Mutating a minibinder against a Flavobacteriales protein

The target is the gliding motility-associated C-terminal domain-containing protein from unclassified Flavobacteriales.

Target sequence: MKINGETGVFVPNAFTPDGDNLNEFFAPQGFGVSPEGYAFLIFDRWGEVIFESYSPFDGWNGTYKGKVVQNGTYIWKLNYKDTNGKKFQNIGKVNIIK

Starting binder: SFEKEFIKGTAEAFDVAEKKGVKSKKERKKVAREFWKKKDKDFFDEFYAGDDDDDDDDDDDEEFAKNLKKYKKMFKEFANSD

This is the structural model for those sequences.
């Protein structure tokens, strides 16, 4: 019996930017995500797009316009395809804690 | 659901701001707070209550107007795609 566990995507609900080197990245985690049709956007509470990526290999280091963003709740939206080409849309919150 | 509430409400808040003829991010944020307070007090309390004194709006008039239209259209499309 084939178990469909090949695609598992999870987006954390908290992120602490590395203030010194900015080496920490916030991104959807998991496996089985197609690079085609991928979009990961982050909005502030006012609806402004502060991060935008179309590659599952990219991540957000917590900066916007050269500055680490303020602590608080931000919203992300994820579009992706699994290895079978099935499309998914997810939206959620992330807390920025410095 | 959280995502539908945020997307739909944000689209409506942009629409209200555009109809009011706001000219700055500071004015738009004020309109958005008033909108959310009336629309959904729990959502307002979670995201928009508290200290509203942030950085000043640095966008010029043309960039602000372009972004307002862009984000209104974007969130309206998000609301319709679900």

All structures and outcomes here are computed predictions about the interface, not measurements.

What does changing the binder's phenylalanine 2 to aspartate, phenylalanine 6 to methionine, aspartate 54 to leucine and phenylalanine 78 to glutamine do to binding? It greatly impairs predicted binding relative to the reference, the best design so far, which at present is the starting binder. No reliable complex emerges. The three rings lay against the target's Phe43, Arg45, Ile75, Lys77 and Lys93, so lost nonpolar contact is a likely cause.

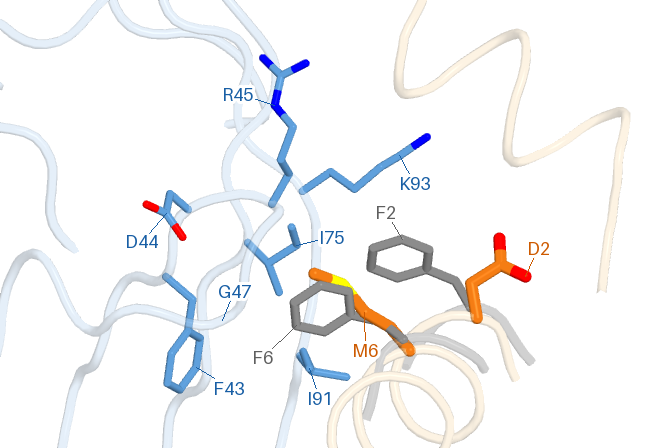
Phenylalanine 6 to methionine and phenylalanine 2 to aspartate, overlaid on the reference pose, with old side chains gray, new ones orange and target residues, including Arg45, Ile75 and Lys93, blue. These views use one predicted model apiece and draw its polar contacts as dashes; the text counts only contacts that most of the models share.

What consequence do phenylalanine 6 to tyrosine, methionine 74 to tyrosine, phenylalanine 75 to leucine and aspartate 82 to asparagine have for the binder? Predicted binding becomes much weaker. The reference uses Phe6, Met74 and Phe75 to cover the target's Ile75, Val49 and Phe43, respectively. Reshaping all three may spoil that fit, though the mutant cannot be placed with confidence.

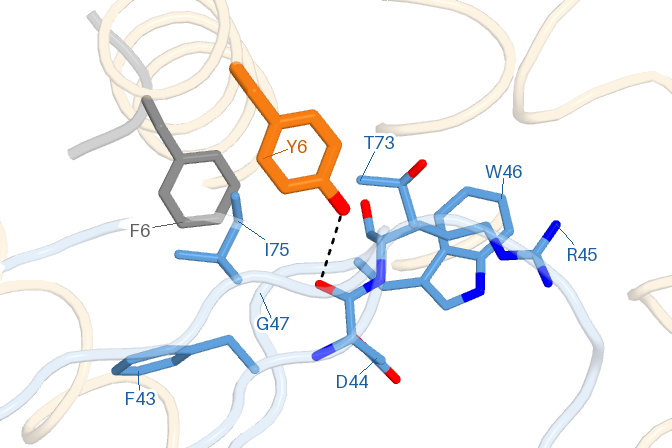
Phenylalanine 6 to tyrosine, near the target's Phe43, Arg45 and Ile75.

Is a binder with phenylalanine 14 to histidine, lysine 29 to proline and serine 81 to asparagine an upgrade? No, it is a large predicted downgrade, with no dependable docking. Phe14 rested on the target's Gly47 and Lys29 on its Trp46. Histidine is more polar than phenylalanine, and proline may disrupt the binder's second helix.

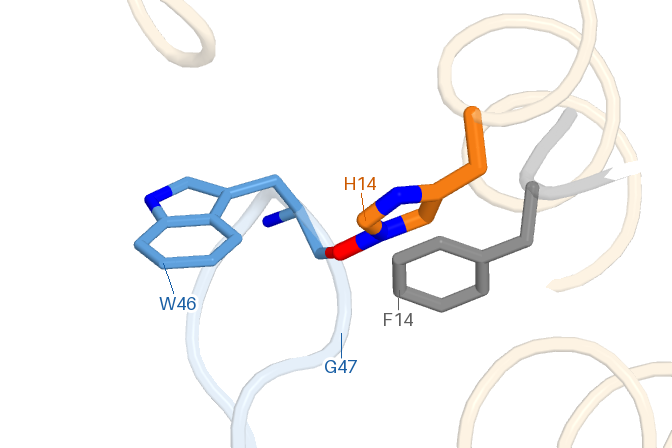
Phenylalanine 14 to histidine, beside the target's Trp46 and Gly47.

Does the mutant with arginine 28 to methionine, lysine 29 to arginine and alanine 32 to arginine show enhanced affinity? No, predicted affinity is diminished. All three original residues touched the target's Trp46, and Arg28 hydrogen-bonded to its backbone. Both new arginines touch that tryptophan, and Arg32 bonds to the target's Arg45 backbone, but Met28 makes no lasting contact, a loss that may outweigh the gains.

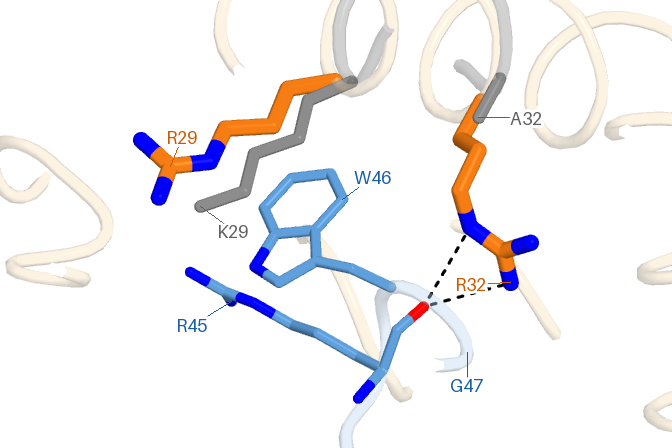
Alanine 32 to arginine and lysine 29 to arginine, by the target's Arg45 and Trp46.

What do phenylalanine 2 to tyrosine, phenylalanine 14 to arginine, lysine 25 to arginine and phenylalanine 47 to valine do to the binder? They severely impair modelled binding and leave its placement uncertain. Arg25 keeps the charge that paired with the target's Glu48, so suspicion falls more on the rings removed from beside the target's Gly47 and Thr73.

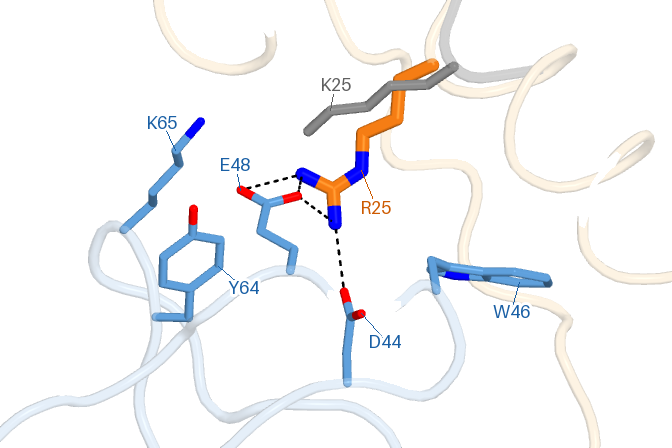
Lysine 25 to arginine, near the target's Glu48 and Lys65.

What follows from changing the binder's glutamate 3 to lysine, lysine 25 to glutamate, arginine 33 to glutamine and phenylalanine 47 to leucine? Binding is expected to become far weaker, and no trustworthy arrangement appears. The charge reversal at position 25 would break a salt bridge to the target's Glu48, but the residues meeting its Ile91, Trp46 and Thr73 change too.

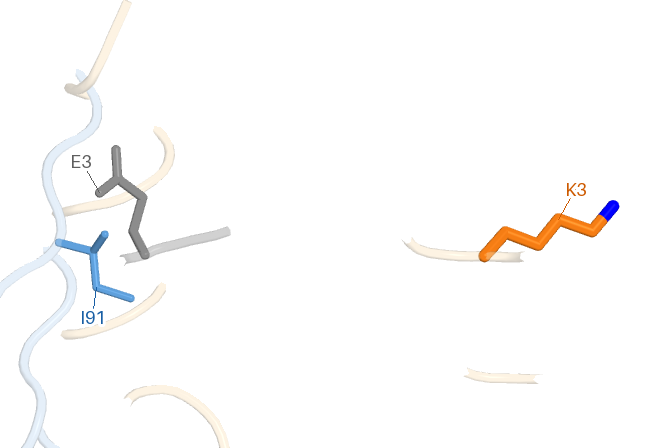
Glutamate 3 to lysine, overlaid on the reference pose beside the target's Ile91.

Do lysine 25 to glutamate, lysine 29 to histidine and aspartate 82 to glutamate upgrade the binder? No, the predicted downgrade is steep, without a convincing complex. Glu25 would again face the target's Glu48 with a like charge, and histidine may not lie along the target's Trp46 as the long lysine did.

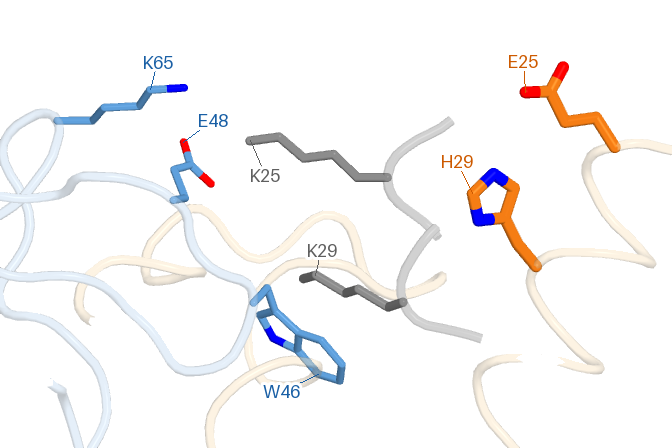
Lysine 25 to glutamate and lysine 29 to histidine, overlaid on the reference pose near the target's Trp46, Glu48 and Lys65.

Is affinity enhanced in the mutant with glutamate 3 to tryptophan, phenylalanine 14 to histidine and phenylalanine 75 to tyrosine? No, computed affinity is greatly diminished. The binder's Phe14 and Phe75 both met the target's Gly47, whose lack of a side chain lets rings approach closely. The new polar groups may fit poorly there, or Trp3 may crowd the target's Ile91, but the model is too uncertain to tell.

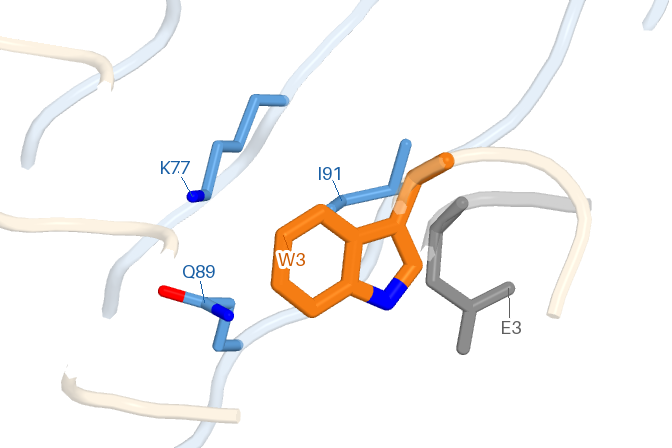
Glutamate 3 to tryptophan, near the target's Lys77, Gln89 and Ile91.

What does changing the binder's arginine 33 to lysine, tyrosine 48 to phenylalanine and tyrosine 71 to asparagine do? It leaves predicted binding about unchanged, so the reference stays. Phe48 gives up a hydrogen bond to the target's Arg45 backbone but still lies against its Arg45 and Trp46. Lys33 only grazes that tryptophan, and Asn71 largely withdraws from the target's Glu48 and Val49. These contacts seem dispensable, although gains elsewhere, such as the binder's Phe6 reaching the target's Phe43, may compensate.

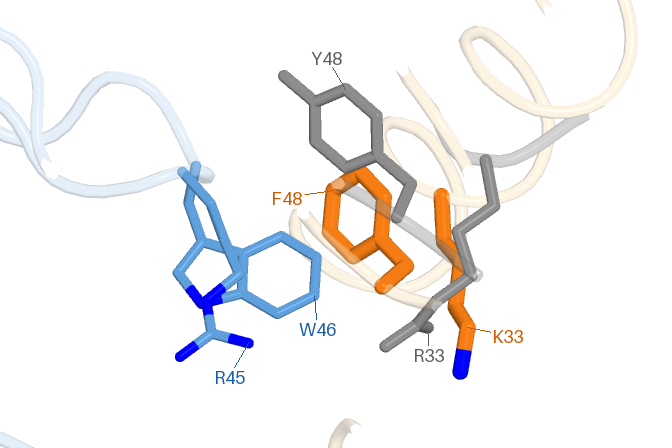
Tyrosine 48 to phenylalanine and arginine 33 to lysine, by the target's Arg45 and Trp46.

What consequence do phenylalanine 6 to tryptophan, isoleucine 7 to tyrosine, threonine 10 to proline and tyrosine 48 to leucine have for the binder? Modelled binding becomes much weaker, with no settled position on the target. Proline probably distorts the first helix, while larger rings must fit where Phe6 and Ile7 met the target's Ile75 and Ile91.

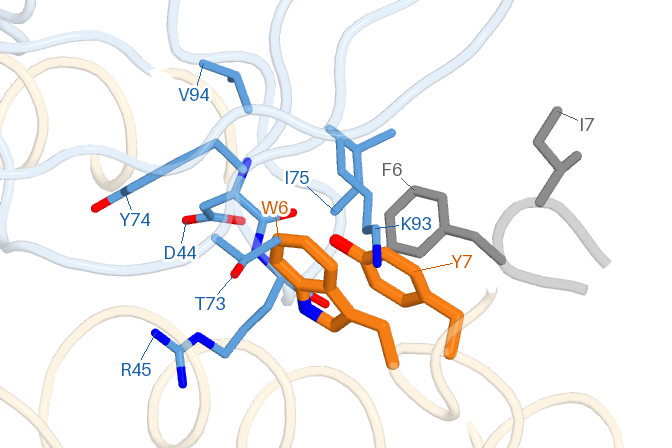
Phenylalanine 6 to tryptophan and isoleucine 7 to tyrosine, overlaid on the reference pose near the target's Arg45, Ile75 and Lys93.

Is the mutant with alanine 13 to valine, phenylalanine 14 to tyrosine and tyrosine 71 to asparagine an upgrade? Yes, it is a predicted upgrade, and all three mutations pass into the new reference. Tyr14 keeps the ring contact with the target's Gly47 and adds a hydrogen bond to its backbone, while the binder's Arg28 gains a salt bridge to the target's Glu48. Val13 makes no persistent contact and Asn71 only faint ones, so the new hydroxyl is a plausible cause, though it is not tested alone.

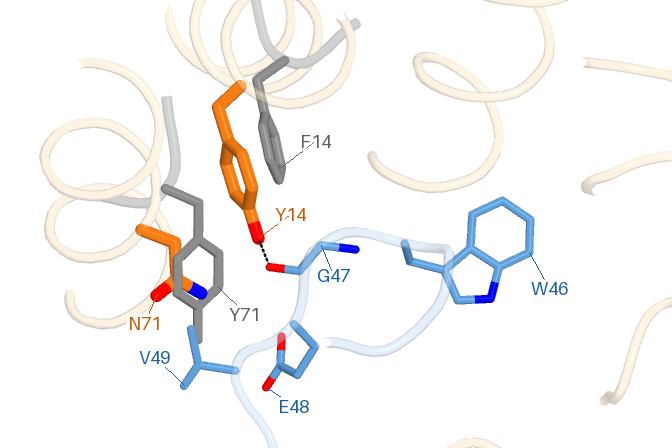
Phenylalanine 14 to tyrosine and tyrosine 71 to asparagine, by the target's Gly47, Glu48 and Val49.

Does a binder with glutamate 3 to lysine, glutamate 63 to proline, phenylalanine 78 to tyrosine and aspartate 82 to glutamine show enhanced affinity over this reference? No, predicted affinity falls sharply. Lys3 gains a hydrogen bond to the target's Ile91 backbone, and Tyr78 still covers its Phe43 and Lys77. However, the binder loses Phe47's backbone hydrogen bond to the target's Arg45 and Asp59's salt bridge to the target's Lys65. Pro63 may act indirectly by disturbing the fourth helix.

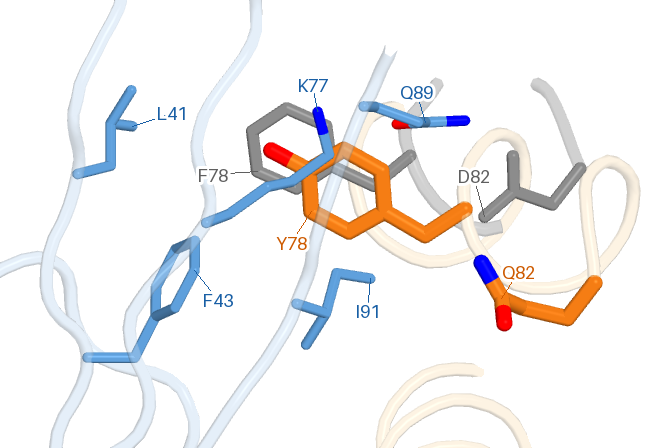
Phenylalanine 78 to tyrosine and aspartate 82 to glutamine, near the target's Phe43, Lys77 and Ile91.

What do phenylalanine 6 to tyrosine, tyrosine 14 to arginine, lysine 29 to isoleucine and tyrosine 48 to leucine do to the binder? They strongly impair computed binding, and no credible complex results. All four original residues touched the target's loop from Arg45 to Gly47. Removing two rings that also hydrogen-bonded to its backbone probably costs much of that fit.

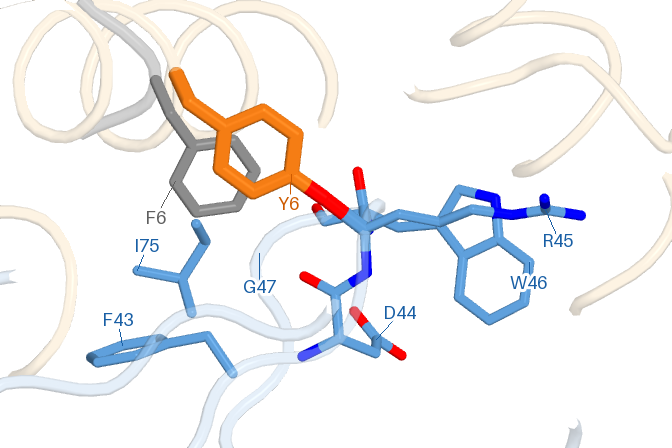
Phenylalanine 6 to tyrosine, beside the target's Phe43, Arg45 and Ile75.

What follows from changing the binder's tyrosine 14 to leucine, arginine 28 to phenylalanine, tyrosine 48 to phenylalanine and asparagine 71 to phenylalanine? Predicted binding becomes weaker. Phe28 settles against the target's Trp46, and Phe71 against its Glu48 and Val49. Yet Leu14 loses hold of the target's Gly47, and the binder also forfeits Arg28's salt bridge and Tyr48's hydrogen bond. The added nonpolar contact apparently cannot repay these losses.

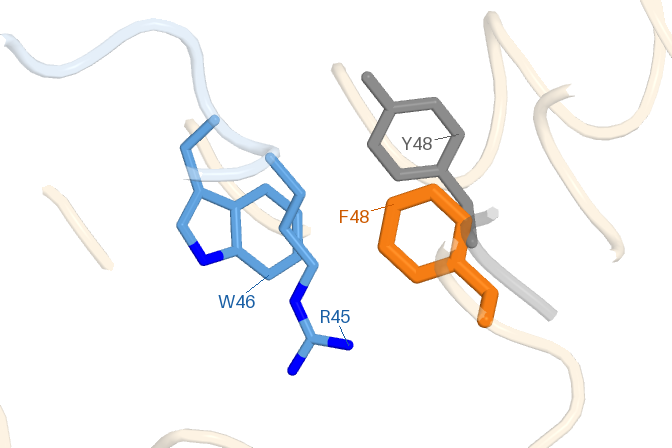
Tyrosine 48 to phenylalanine, against the target's Arg45 and Trp46.

Do arginine 28 to tyrosine, alanine 32 to asparagine, phenylalanine 47 to methionine and tyrosine 48 to phenylalanine upgrade the binder? Yes, predicted binding improves, and the reference takes on all four. Tyr28 trades the salt bridge for contact with the target's Trp46 and a hydrogen bond to its backbone, which the binder's Tyr14 now also reaches. Asn32 and Phe48 stay against that tryptophan, though Phe48 lacks the old hydrogen bond, and Met47 keeps its backbone bond to the target's Arg45. Two tyrosines holding one loop may explain the gain, but no mutation is isolated.

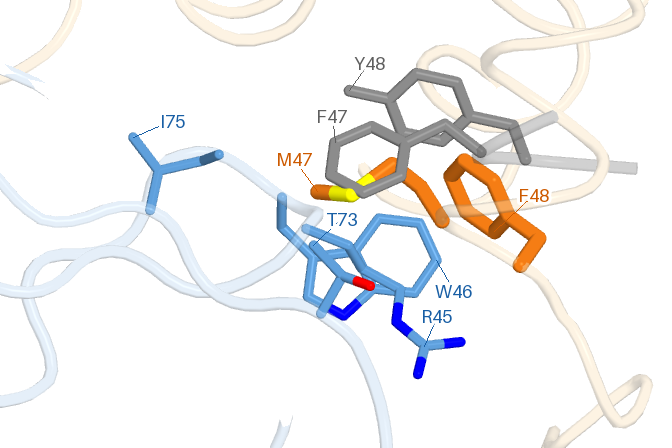
Phenylalanine 47 to methionine and tyrosine 48 to phenylalanine, by the target's Arg45, Trp46 and Thr73.

Is affinity enhanced in the mutant with glutamate 3 to lysine, tyrosine 14 to aspartate and phenylalanine 75 to arginine? No, expected affinity is far lower, and the binder's position is unresolved. Charges replace rings that covered the target's Gly47 and Phe43, where shedding their water would probably be costly.

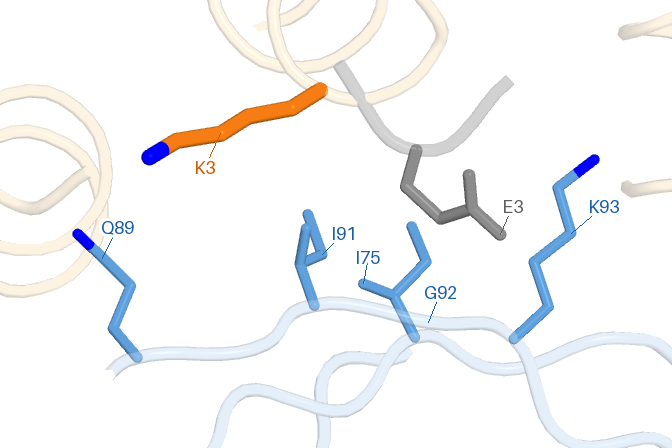
Glutamate 3 to lysine, near the target's Ile91, Gly92 and Lys93.

What does reverting the binder's tyrosine 14 to phenylalanine, asparagine 32 to alanine, methionine 47 to phenylalanine and phenylalanine 48 to tyrosine do? It impairs predicted binding. Tyr48 recovers its bond to the target's Arg45 backbone, and Phe47 its contact with the target's Ile75, but Phe14 cannot bond to the target backbone at Trp46 and Gly47. This suggests a hydroxyl matters more at binder position 14 than at 48.

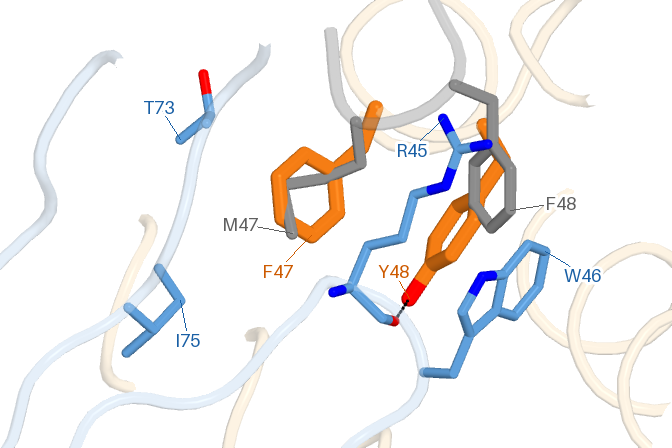
Methionine 47 to phenylalanine and phenylalanine 48 to tyrosine, by the target's Arg45, Trp46 and Ile75.

What consequence do tyrosine 14 to phenylalanine, tyrosine 28 to asparagine, asparagine 32 to glutamine and aspartate 51 to glycine have for the binder? Modelled binding becomes weaker. Both tyrosines' hydrogen bonds vanish, and the short Asn28 makes no stable contact. Gln32 gains a bond to the target's Trp46 backbone and Gly51 brushes its Arg45, apparently too little to compensate.

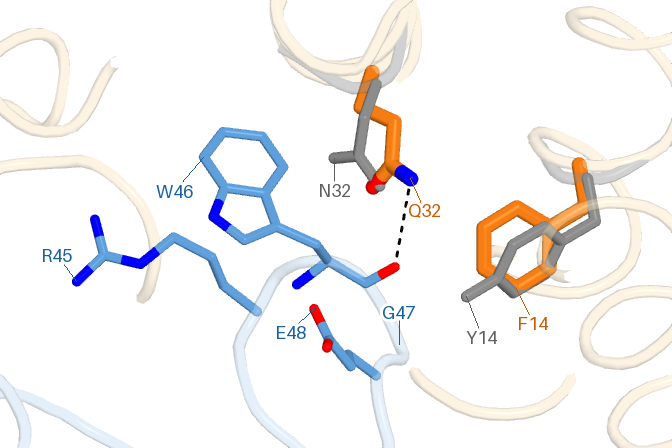
Tyrosine 14 to phenylalanine and asparagine 32 to glutamine, around the target's Trp46 and Gly47.

Is a binder with glutamate 3 to phenylalanine, aspartate 52 to asparagine, aspartate 55 to glutamine and aspartate 59 to leucine an upgrade? No, it is a predicted downgrade. Phe3 extends its contact to the target's Lys93, but may displace its neighbours: Phe2 leaves the target's Ile75 and Phe6 its Arg45. Leu59 also loses the salt bridge to the target's Lys65, while positions 52 and 55 still only skim its Gln70.

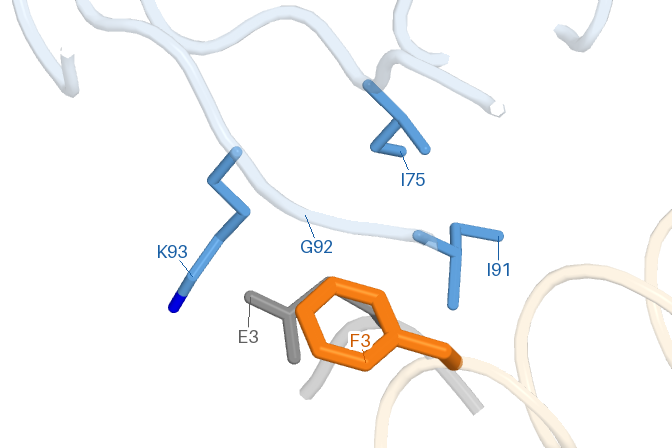
Glutamate 3 to phenylalanine, beside the target's Ile91, Gly92 and Lys93.

The best design overall differs from the start by carrying Val13, Tyr14, Tyr28, Asn32, Met47, Phe48 and Asn71: SFEKEFIKGTAEVYDVAEKKGVKSKKEYKKVNREFWKKKDKDFFDEMFAGDDDDDDDDDDDEEFAKNLKKNKKMFKEFANSD

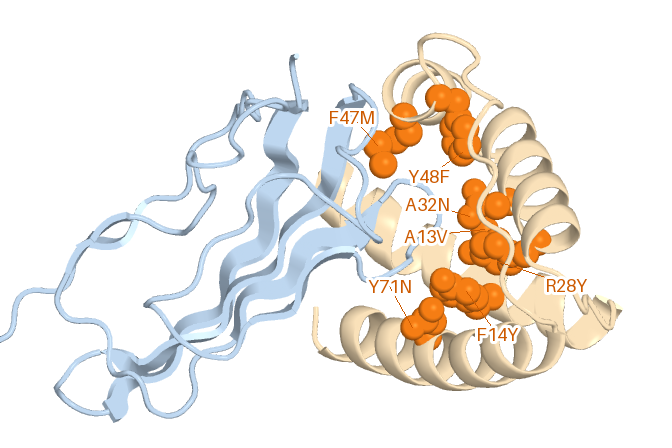
The final complex, with the target pale blue, the binder pale orange and side chains that differ from the start as orange spheres.

What, then, does this target want? The predictions favor a binder that surrounds the target's loop from Arg45 to Gly47 and hydrogen-bonds to its backbone. Tyrosines at binder positions 14 and 28 supply both ring and hydroxyl. The binder's Lys29, Asn32, Arg33 and Phe48 help enclose the target's Trp46; position 48 accepts phenylalanine or tyrosine, and position 47 methionine or phenylalanine.

They also favor keeping the binder's Phe2, Phe6, Ile7, Met74, Phe75 and Phe78 over the nonpolar surface that includes the target's Phe43, Val49, Ile75 and Ile91, with the binder's Lys25, Glu46 and Asp59 opposite the target's Glu48, Lys93 and Lys65. They disfavor prolines in helices, charges in place of interface rings, an acid at binder position 25 and loss of the two tyrosines. Because every mutant combines several mutations, each of these preferences remains an inference.